Target, a TCTP domain-containing protein from Sporadotrichida: MRVYKDIISGDEMVSDSYPNVLLFEDACLEVKSRLISKNANDDYGIGSNDEEGDGTVDDNSVNVIDIVDSFNLQEITLSKAEWTAYIKTYLPKIKKHLESTGRADRIPVFQKGATALFKHLLEKFDEVQIFAGKGFDVEAGYAYCYYKEQTDAGPTFFYFHDGLREEKF

Starting binder, a nanobody (VHH): QVQLQESGGGLVQPGGSLRLSCAASGDISSIKRMGWYRQSPGKQRELVATISNTGIKMHVYSVKGRFTISRENAKNAWYLQMNSLKPEDTGVYYCHARGYDESDSWGQGTQVTVSS

The two are predicted to dock like this:
Amino acid sequence: MRVYKDIISGDEMVSDSYPNVLLFEDACLEVKSRLISKNANDDYGIGSNDEEGDGTVDDNSVNVIDIVDSFNLQEITLSKAEWTAYIKTYLPKIKKHLESTGRADRIPVFQKGATALFKHLLEKFDEVQIFAGKGFDVEAGYAYCYYKEQTDAGPTFFYFHDGLREEKF
Amino acid sequence: QVQLQESGGGLVQPGGSLRLSCAASGDISSIKRMGWYRQSPGKQRELVATISNTGIKMHVYSVKGRFTISRENAKNAWYLQMNSLKPEDTGVYYCHARGYDESDSWGQGTQVTVSS
Repeated sequence: MRVYKDIISGDEMVSDSYPNVLLFEDACLEVKSRLISKNANDDYGIGSNDEEGDGTVDDNSVNVIDIVDSFNLQEITLSKAEWTAYIKTYLPKIKKHLESTGRADRIPVFQKGATALFKHLLEKFDEVQIFAGKGFDVEAGYAYCYYKEQTDAGPTFFYFHDGLREEKF
Repeated sequence: QVQLQESGGGLVQPGGSLRLSCAASGDISSIKRMGWYRQSPGKQRELVATISNTGIKMHVYSVKGRFTISRENAKNAWYLQMNSLKPEDTGVYYCHARGYDESDSWGQGTQVTVSS
């Protein structure tokens, strides 16, 4: 299993245990998620509930996105203008990373693919949920998601792939 | 070392507004980013908003459209403008700073109470 860590913060953002594909000149990592049910009071089984039949002392189950839960991602909000300003500082950091790791020949392909992902997310911006890593580094990469289809098991996630590094688990 | 002091908390009616202020002193140049956290009764301290030393902001989704973090470099001060306050915003609000050395500095907290 490989874990994808943010190149700036080192936060774990996703793993290859989720169905995934590379898009936009490999500049986008697209990952499928699932909604899962999580019990807010999971640690207490009050045994008397069986006599009631329906459990009037209810578990307050909530649906959470499996990737968000597994990696402790935090949902954040930015305006379109704030996000655009962020991207103007974030993408150059990826370029510097490519240069410093001996991958300068990838930069033109990265810029083309990252621009395509940027335009895709901008077009969908009102539908997109945005998540920061658990360390809340505003200058690091984010996870982005929206439902491609309302019948999907969970939203589809998008990452700037060149802003992630793989580590073998 | 960095010292942080909050002000501006208080009692306000639902729908009201408050402006929290944080004054920083000491080694200001060591600050990488600043945030506001809050702790509601019976809950853990949680992020509300953060801003980097380059001005990049983010807010948690639960305060979308209501809260705005800002920074005033000339005064070494940061603010949280809180509008359209709800009872669930009640709690102790802490100013936070993260250094380049990954150290954390916290204020003592200021109480915000939203009640009819």

All structures and binding outcomes here are computed predictions, and none has been measured in an assay. Residues are numbered sequentially along each chain, not by an antibody scheme.

The site on the target comprises a strand from Gln74 to Thr77, a helix face bearing Glu82, Ala85, Tyr86 and Thr89, and a loop where hydrophobic Phe136 and Val138 alternate with acidic Asp137 and Glu139. The binder's His59 and Tyr61 pair with the strand through backbone hydrogen bonds. Its Ile56 rests on the helix, its Met58 reaches between strand and loop, and its Lys32 forms a salt bridge with target Asp137. Each round alters the best design so far, called the reference.

Round 1 makes S52P and K57E in CDR2. Ser52 hydrogen-bonds to target Glu139, while Lys57 only grazes target Leu78 and Glu82. Applied to this binder, the pair is predicted to be highly detrimental to binding. No reliable complex emerges. Proline removes a hydroxyl and constrains the backbone, and glutamate brings negative charge near Glu82, so either could be responsible.

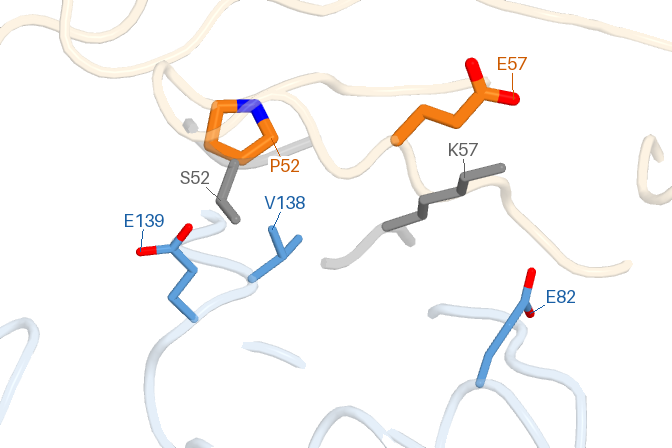
S52P and K57E, with old side chains in gray, new ones in orange, and target Glu82, Val138 and Glu139 in blue. Dashes in these pictures mark polar contacts in a single prediction; the text goes by what most predictions agree on, which may be fewer bonds.

Round 2 combines R33K in CDR1 with K57H. Arg33 lies against target Asp137, and Lys57 is at the fringe of the helix. In the prediction, these changes seem strongly unfavorable to binding. The binder cannot be placed with confidence, so no contacts explain the loss. Keeping a positive charge at position 33 is evidently not enough to protect this pair.

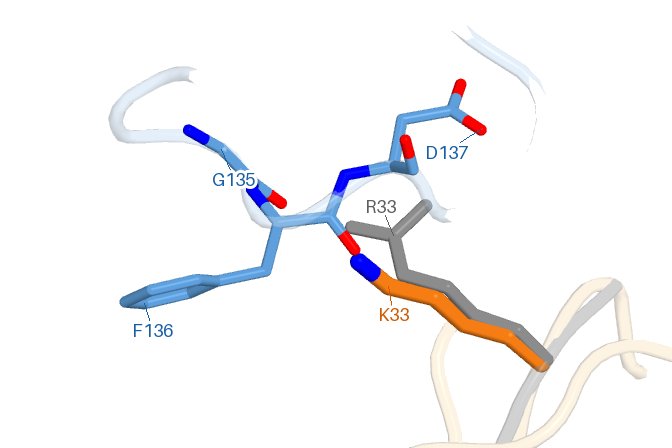
R33K laid onto the reference pose, beside target Gly135, Phe136 and Asp137.

Round 3 introduces T50E and G55D in CDR2. Thr50 touches target Val138, and Gly55 has no lasting contact. Predicted affinity is greatly improved, and both changes enter the reference. Glu50 still meets Val138, while Asp55 has no steady partner. Elsewhere, binder Met58 gains target Leu78 and Tyr142, and binder Tyr61 gains target Ile76. The benefit may come from closer seating of this whole segment, though neither change can be credited alone.

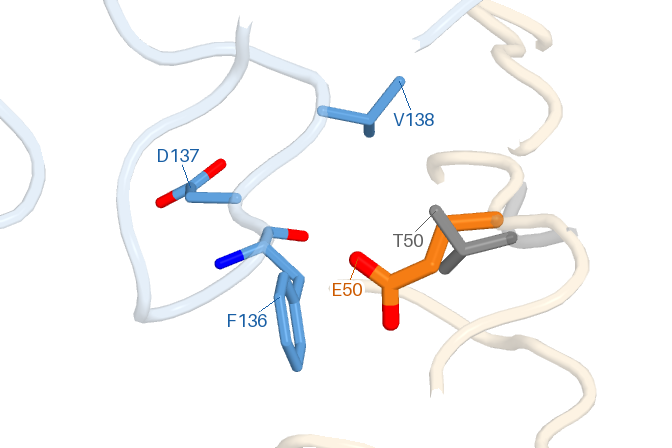
T50E with target Phe136, Asp137 and Val138.

Round 4 tries S52I and I56M. Ser52 sits against target Glu139, and Ile56 covers Ala85, Tyr86 and Thr89 on the target helix. Computed affinity falls far below that of the reference. The variant has no dependable bound position. Isoleucine may be too bulky and nonpolar beside Glu139, or flexible methionine may fit the helix less well.

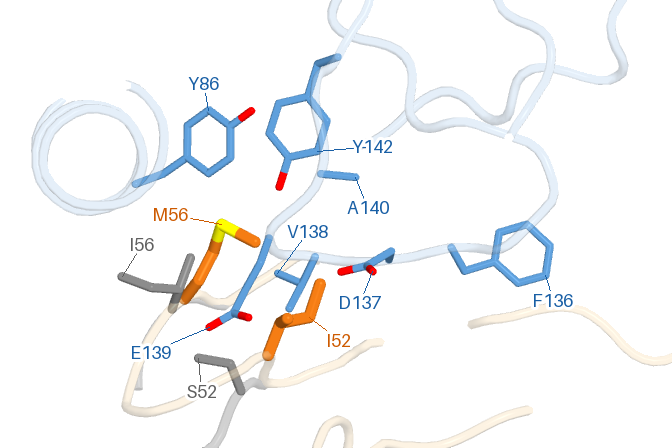
S52I and I56M overlaid on the reference pose, with target Tyr86, Phe136 to Ala140, and Tyr142.

Round 5 pairs S52R with H59N. Ser52 contacts target Glu139, and His59, also in CDR2, bonds backbone to backbone with target Thr77. The variant is expected to bind much worse. Its placement on the target is uncertain. Since asparagine could in principle keep the backbone bond, crowding by arginine is a plausible cause, despite a charge that complements Glu139.

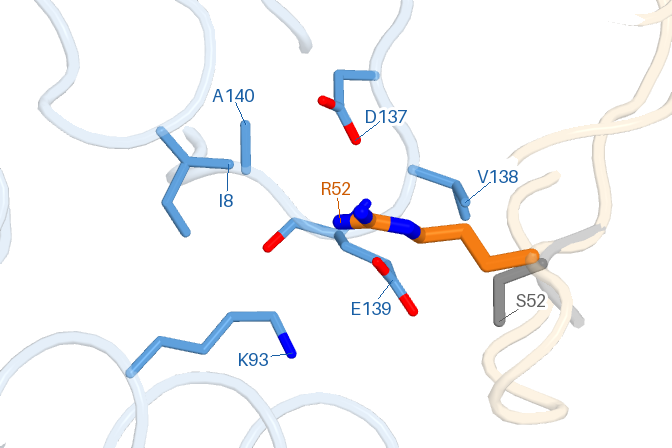
S52R laid onto the reference pose, near target Ile8, Lys93 and Asp137 to Ala140.

Round 6 makes I51V and K57H in CDR2. Ile51 brushes target Val138, and Lys57 in the current reference rests on target Glu82. These changes are predicted to harm binding severely. Val51 has no steady contact, and His57 only skims target Leu78, Glu82 and Val138. Binder Ile56 picks up Val138, but Met58 loses target Ala132 and Tyr142. A mostly neutral histidine probably suits Glu82 less than lysine does, and either change might unseat Met58.

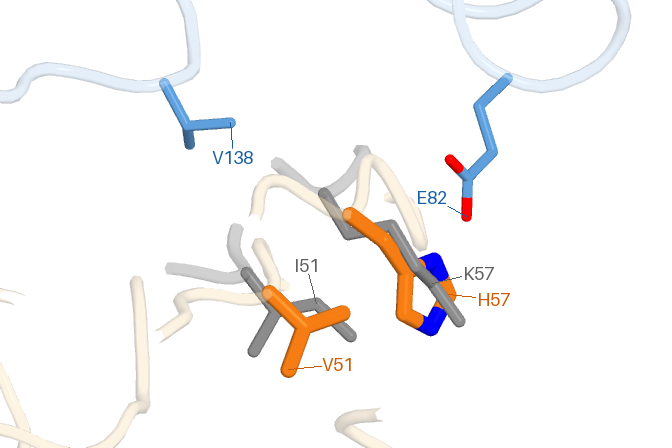
I51V and K57H with target Glu82 and Val138.

Round 7 tests R33L and E50P. Arg33 now forms a salt bridge with target Asp137, and Glu50 touches target Val138. Placed in the reference, the pair appears very unfavorable to modelled binding. No convincing docked arrangement results. Proline may distort the binder strand that carries position 50, but its effect cannot be separated from removal of the salt bridge.

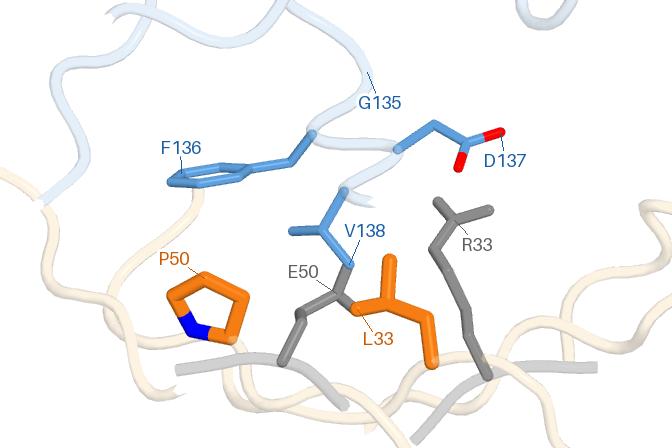
R33L and E50P beside target Gly135 to Val138.

Round 8 makes the single change R33Y, replacing the arginine that lies along target Asp137 and pairs with its charge. Predicted affinity is improved, and Tyr33 is carried forward. The tyrosine contacts both Asp137 and Val138 of the target, while binder Tyr61 loses target Ile76. This suggests that covering more of the loop, including its nonpolar surface, is worth more at position 33 than a salt bridge.

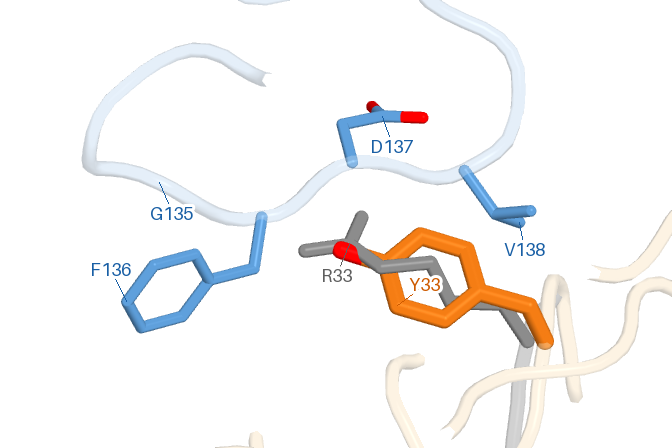
R33Y with target Gly135, Phe136, Asp137 and Val138.

Round 9 combines Y33I with T54S. Tyr33 spans target Asp137 and Val138, whereas Thr54 in CDR2 has no regular partner. Computed affinity increases, and this variant becomes the reference. Ile33 keeps both loop contacts, and Ser54 and Ser52 each hydrogen-bond to target Glu139, which binder Ile56 now also touches. Arg98 in CDR3 bonds to the backbone of target Gly135, although binder Glu50 stops packing against Val138. Better engagement of Glu139 is a likely reason, with the share of each change unknown.

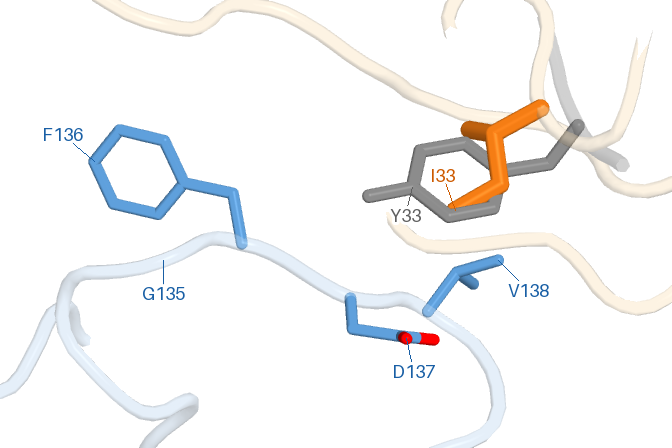
Y33I beside the target loop from Gly135 to Val138.

Round 10 tries I56F alone. Ile56 contacts target Ala85, Tyr86, Thr89 and Glu139. The variant is predicted to bind worse. Phe56 reaches the same residues, but other binder contacts lapse: Ile33 with target Val138, Lys57 with Glu82, and Met58 with Tyr142. The larger ring may keep its own partners at the cost of propping its neighbors away from the surface.

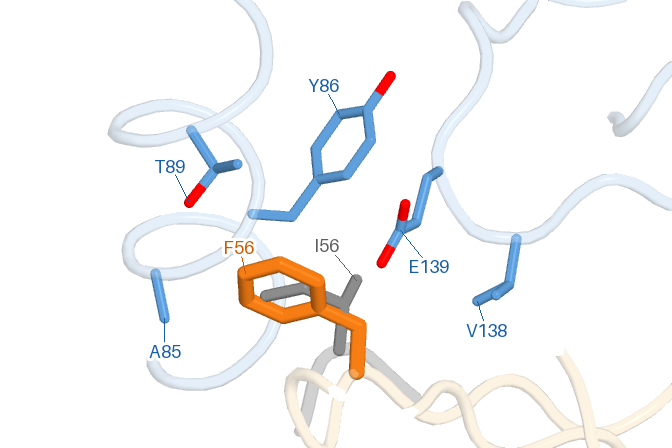
I56F with target Ala85, Tyr86, Thr89, Val138 and Glu139.

Round 11 introduces I33K and E50L. Ile33 covers target Asp137 and Val138. Glu50 now lies against target Phe136 and hydrogen-bonds to the backbone of Val138. Applied together, the changes are predicted to be very detrimental. Lys33 hardly reaches Phe136 and Asp137, and Leu50 retains only the Phe136 contact. The binder also loses the Lys32 salt bridge, Tyr37 against Phe136, and Ile56 against Glu139. Leucine's side chain cannot accept a hydrogen bond, which may loosen the hold on the loop, and lysine seems a poor cover for it.

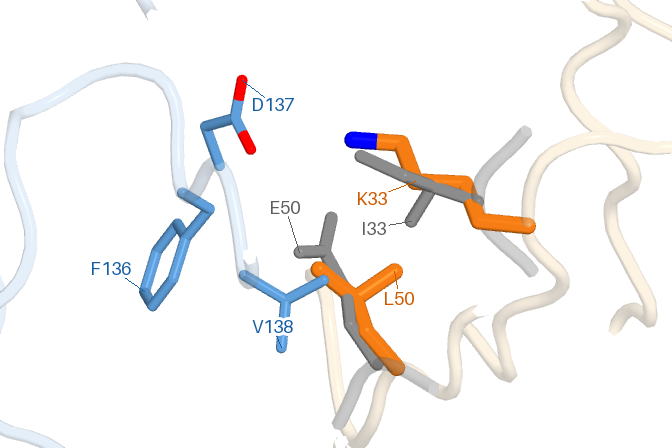
I33K and E50L with target Phe136, Asp137 and Val138.

Round 12 pairs I33R with E50L, replacing the same two residues that face target Phe136, Asp137 and Val138. In the model, this combination seems strongly unfavorable too. Arg33 bonds to the backbone of Phe136, and Leu50 touches Phe136 and Val138, yet the same contacts of binder Lys32, Tyr37 and Ile56 disappear. The shared losses could reflect E50L, but both variants also put a positive charge next to Lys32, so the cause stays open.

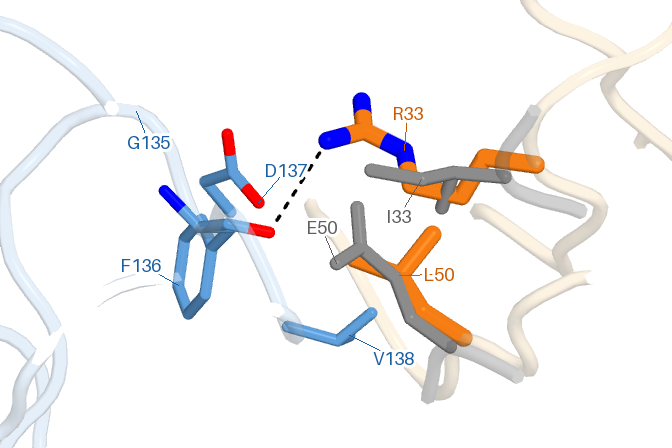
I33R and E50L beside target Gly135 to Val138.

Round 13 makes E50R and I56T. Glu50 engages target Phe136 and the Val138 backbone, and Ile56 bridges the target helix and Glu139. Predicted affinity is severely compromised. The model finds no trustworthy binding mode. Arginine replaces a hydrogen-bond acceptor with a longer donor of opposite charge, and threonine offers the helix less nonpolar surface, so both may contribute.

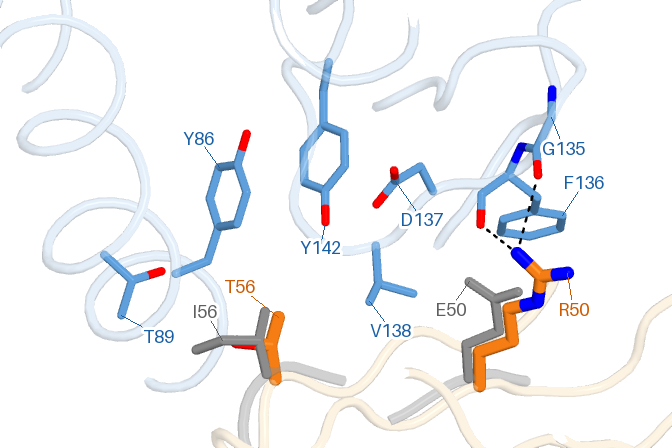
E50R and I56T with target Tyr86, Thr89, Gly135 to Val138, and Tyr142.

Round 14 tests I51V and R98V. Ile51 makes glancing contact with target Val138, and Arg98 bonds to the backbone of target Gly135. Computed affinity drops sharply relative to the reference. Neither valine holds a contact, and binder Lys32, Ile56 and Lys57 lose their links to target Asp137, Glu139 and Glu82, respectively. The missing arginine bond may matter. I51V also appears in round 6, however, so Ile51 might support CDR2 from within.

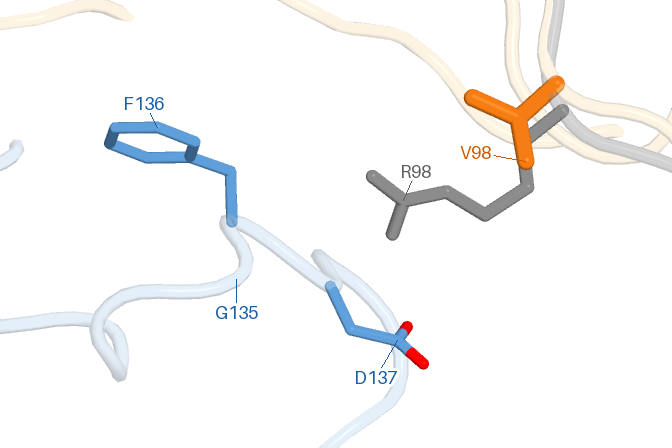
R98V with target Gly135, Phe136 and Asp137.

Round 15 combines E50T, a return to the starting residue, with M58Y. Glu50 holds the target loop, and Met58 nestles among target Ile76, Leu78, Ala132, Phe136, Val138 and Tyr142. The variant is expected to bind far worse. It adopts no well-defined position on the target. Because the starting design docks with Thr50, suspicion falls on a rigid tyrosine in the pocket that methionine fills, though losing Glu50 may add to the damage.

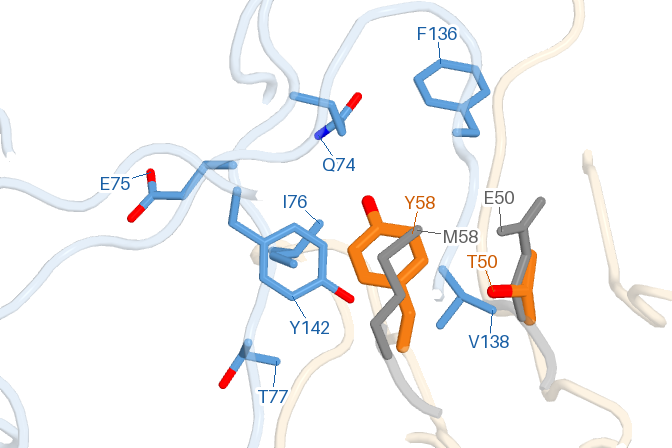
E50T and M58Y overlaid on the reference pose, with target Gln74 to Thr77, Phe136, Val138 and Tyr142.

Round 16 tries K32R and I56L. Lys32 in CDR1 pairs with target Asp137, and Ile56 touches target Ala85, Tyr86, Thr89 and Glu139. The changes are predicted to be roughly neutral for binding, and the reference stays. Arg32 forms salt bridges with both Asp137 and Glu139, while Leu56 gives up Ala85. Binder Ser52 loses its bond to Glu139, Lys57 leaves target Glu82, and binder Glu102 comes close to the like charge of Asp137. Gains and losses plausibly cancel.

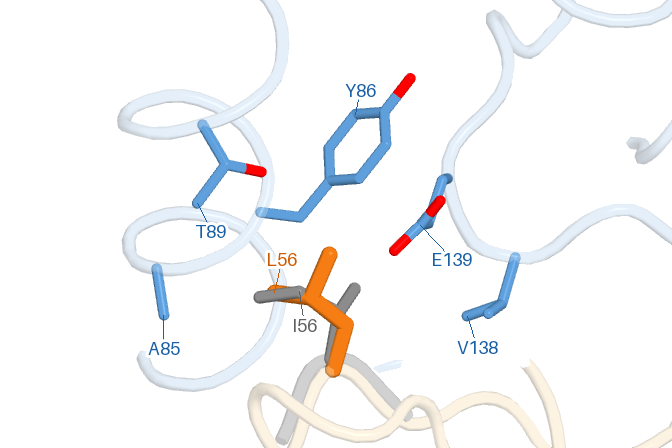
I56L with target Ala85, Tyr86, Thr89, Val138 and Glu139.

Round 17 introduces S52H and S54I, at the two serines that hydrogen-bond to target Glu139. The pair appears highly unfavorable to predicted binding. No bound arrangement is reliable enough to inspect. Removing both hydroxyls while adding bulk probably leaves the Glu139 carboxylate crowded and short of partners.

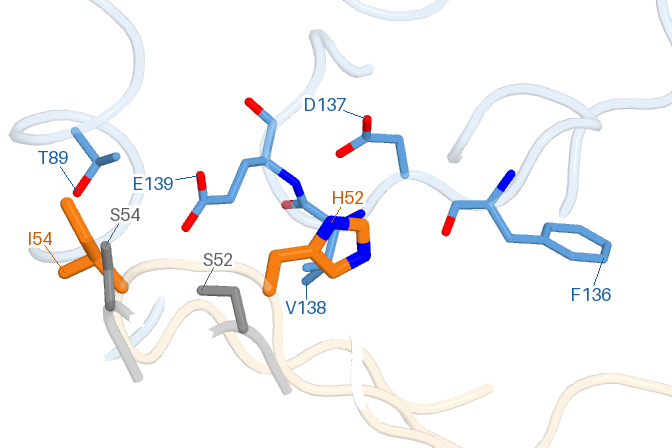
S52H and S54I laid onto the reference pose, beside target Thr89 and Phe136 to Glu139.

Round 18 makes S54A and I56T. Ser54 bonds to target Glu139, which Ile56 contacts along with the helix face. Predicted affinity is reduced. Ala54 only grazes Glu139, and Thr56 keeps just target Tyr86. The smaller side chains seem to be accommodated, but they give up a hydrogen bond and nonpolar coverage, either of which could explain the decline.

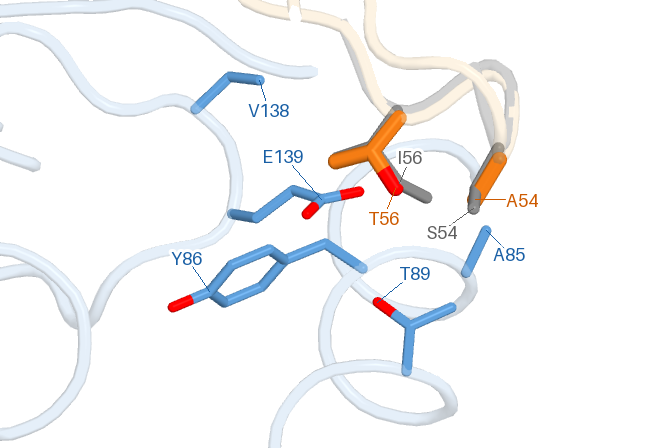
S54A and I56T with target Ala85, Tyr86, Thr89, Val138 and Glu139.

The best design overall is the reference from round 9: QVQLQESGGGLVQPGGSLRLSCAASGDISSIKIMGWYRQSPGKQRELVAEISNSDIKMHVYSVKGRFTISRENAKNAWYLQMNSLKPEDTGVYYCHARGYDESDSWGQGTQVTVSS

It carries R33I, T50E, T54S and G55D relative to the start. It is predicted to bind far better than the starting design, and its interface is modelled with confidence.

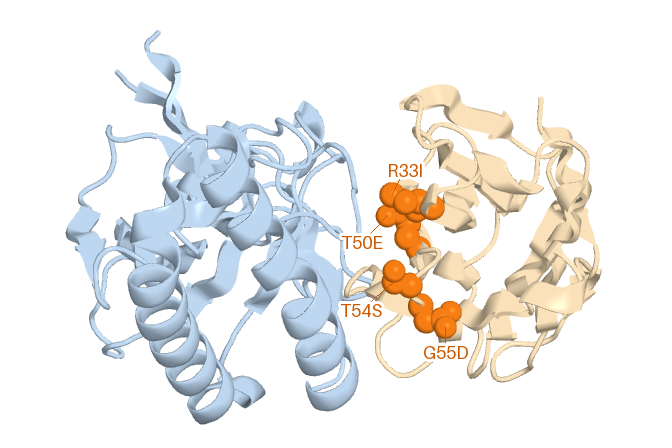
The final complex, with the target in pale blue, the binder in pale orange, and side chains that differ from the start as orange spheres.

The predictions favor a binder that centers CDR2 on this site, with moderately sized hydrophobic side chains at its core. Flexible Met58 fills the pocket between the target's strand and loop, and Ile56 covers the helix. Leucine at 56 is tolerated alongside K32R, whereas phenylalanine fares worse. Binder His59 and Tyr61 hold the strand through their backbones, and framework Tyr37 and Leu47 lie against target Phe136.

Around the target loop, the predictions favor an uncharged packing residue at binder position 33, isoleucine or tyrosine, and a glutamate at 50 that can bond to the backbone of target Val138. Small hydroxyl side chains at 52 and 54 suit target Glu139. Positive residues fit at 32 by target Asp137, at 57 by Glu82, and at 98 by the Gly135 backbone.

They argue against aromatic rings at binder positions 56 and 58, threonine at 56, proline or bulk at 52, a return to positive charge at 33, and replacement of Glu50, Ile51, Lys57 or Arg98. Only R33Y and I56F are tested alone, so the other preferences are inferred from paired changes and modelled contacts.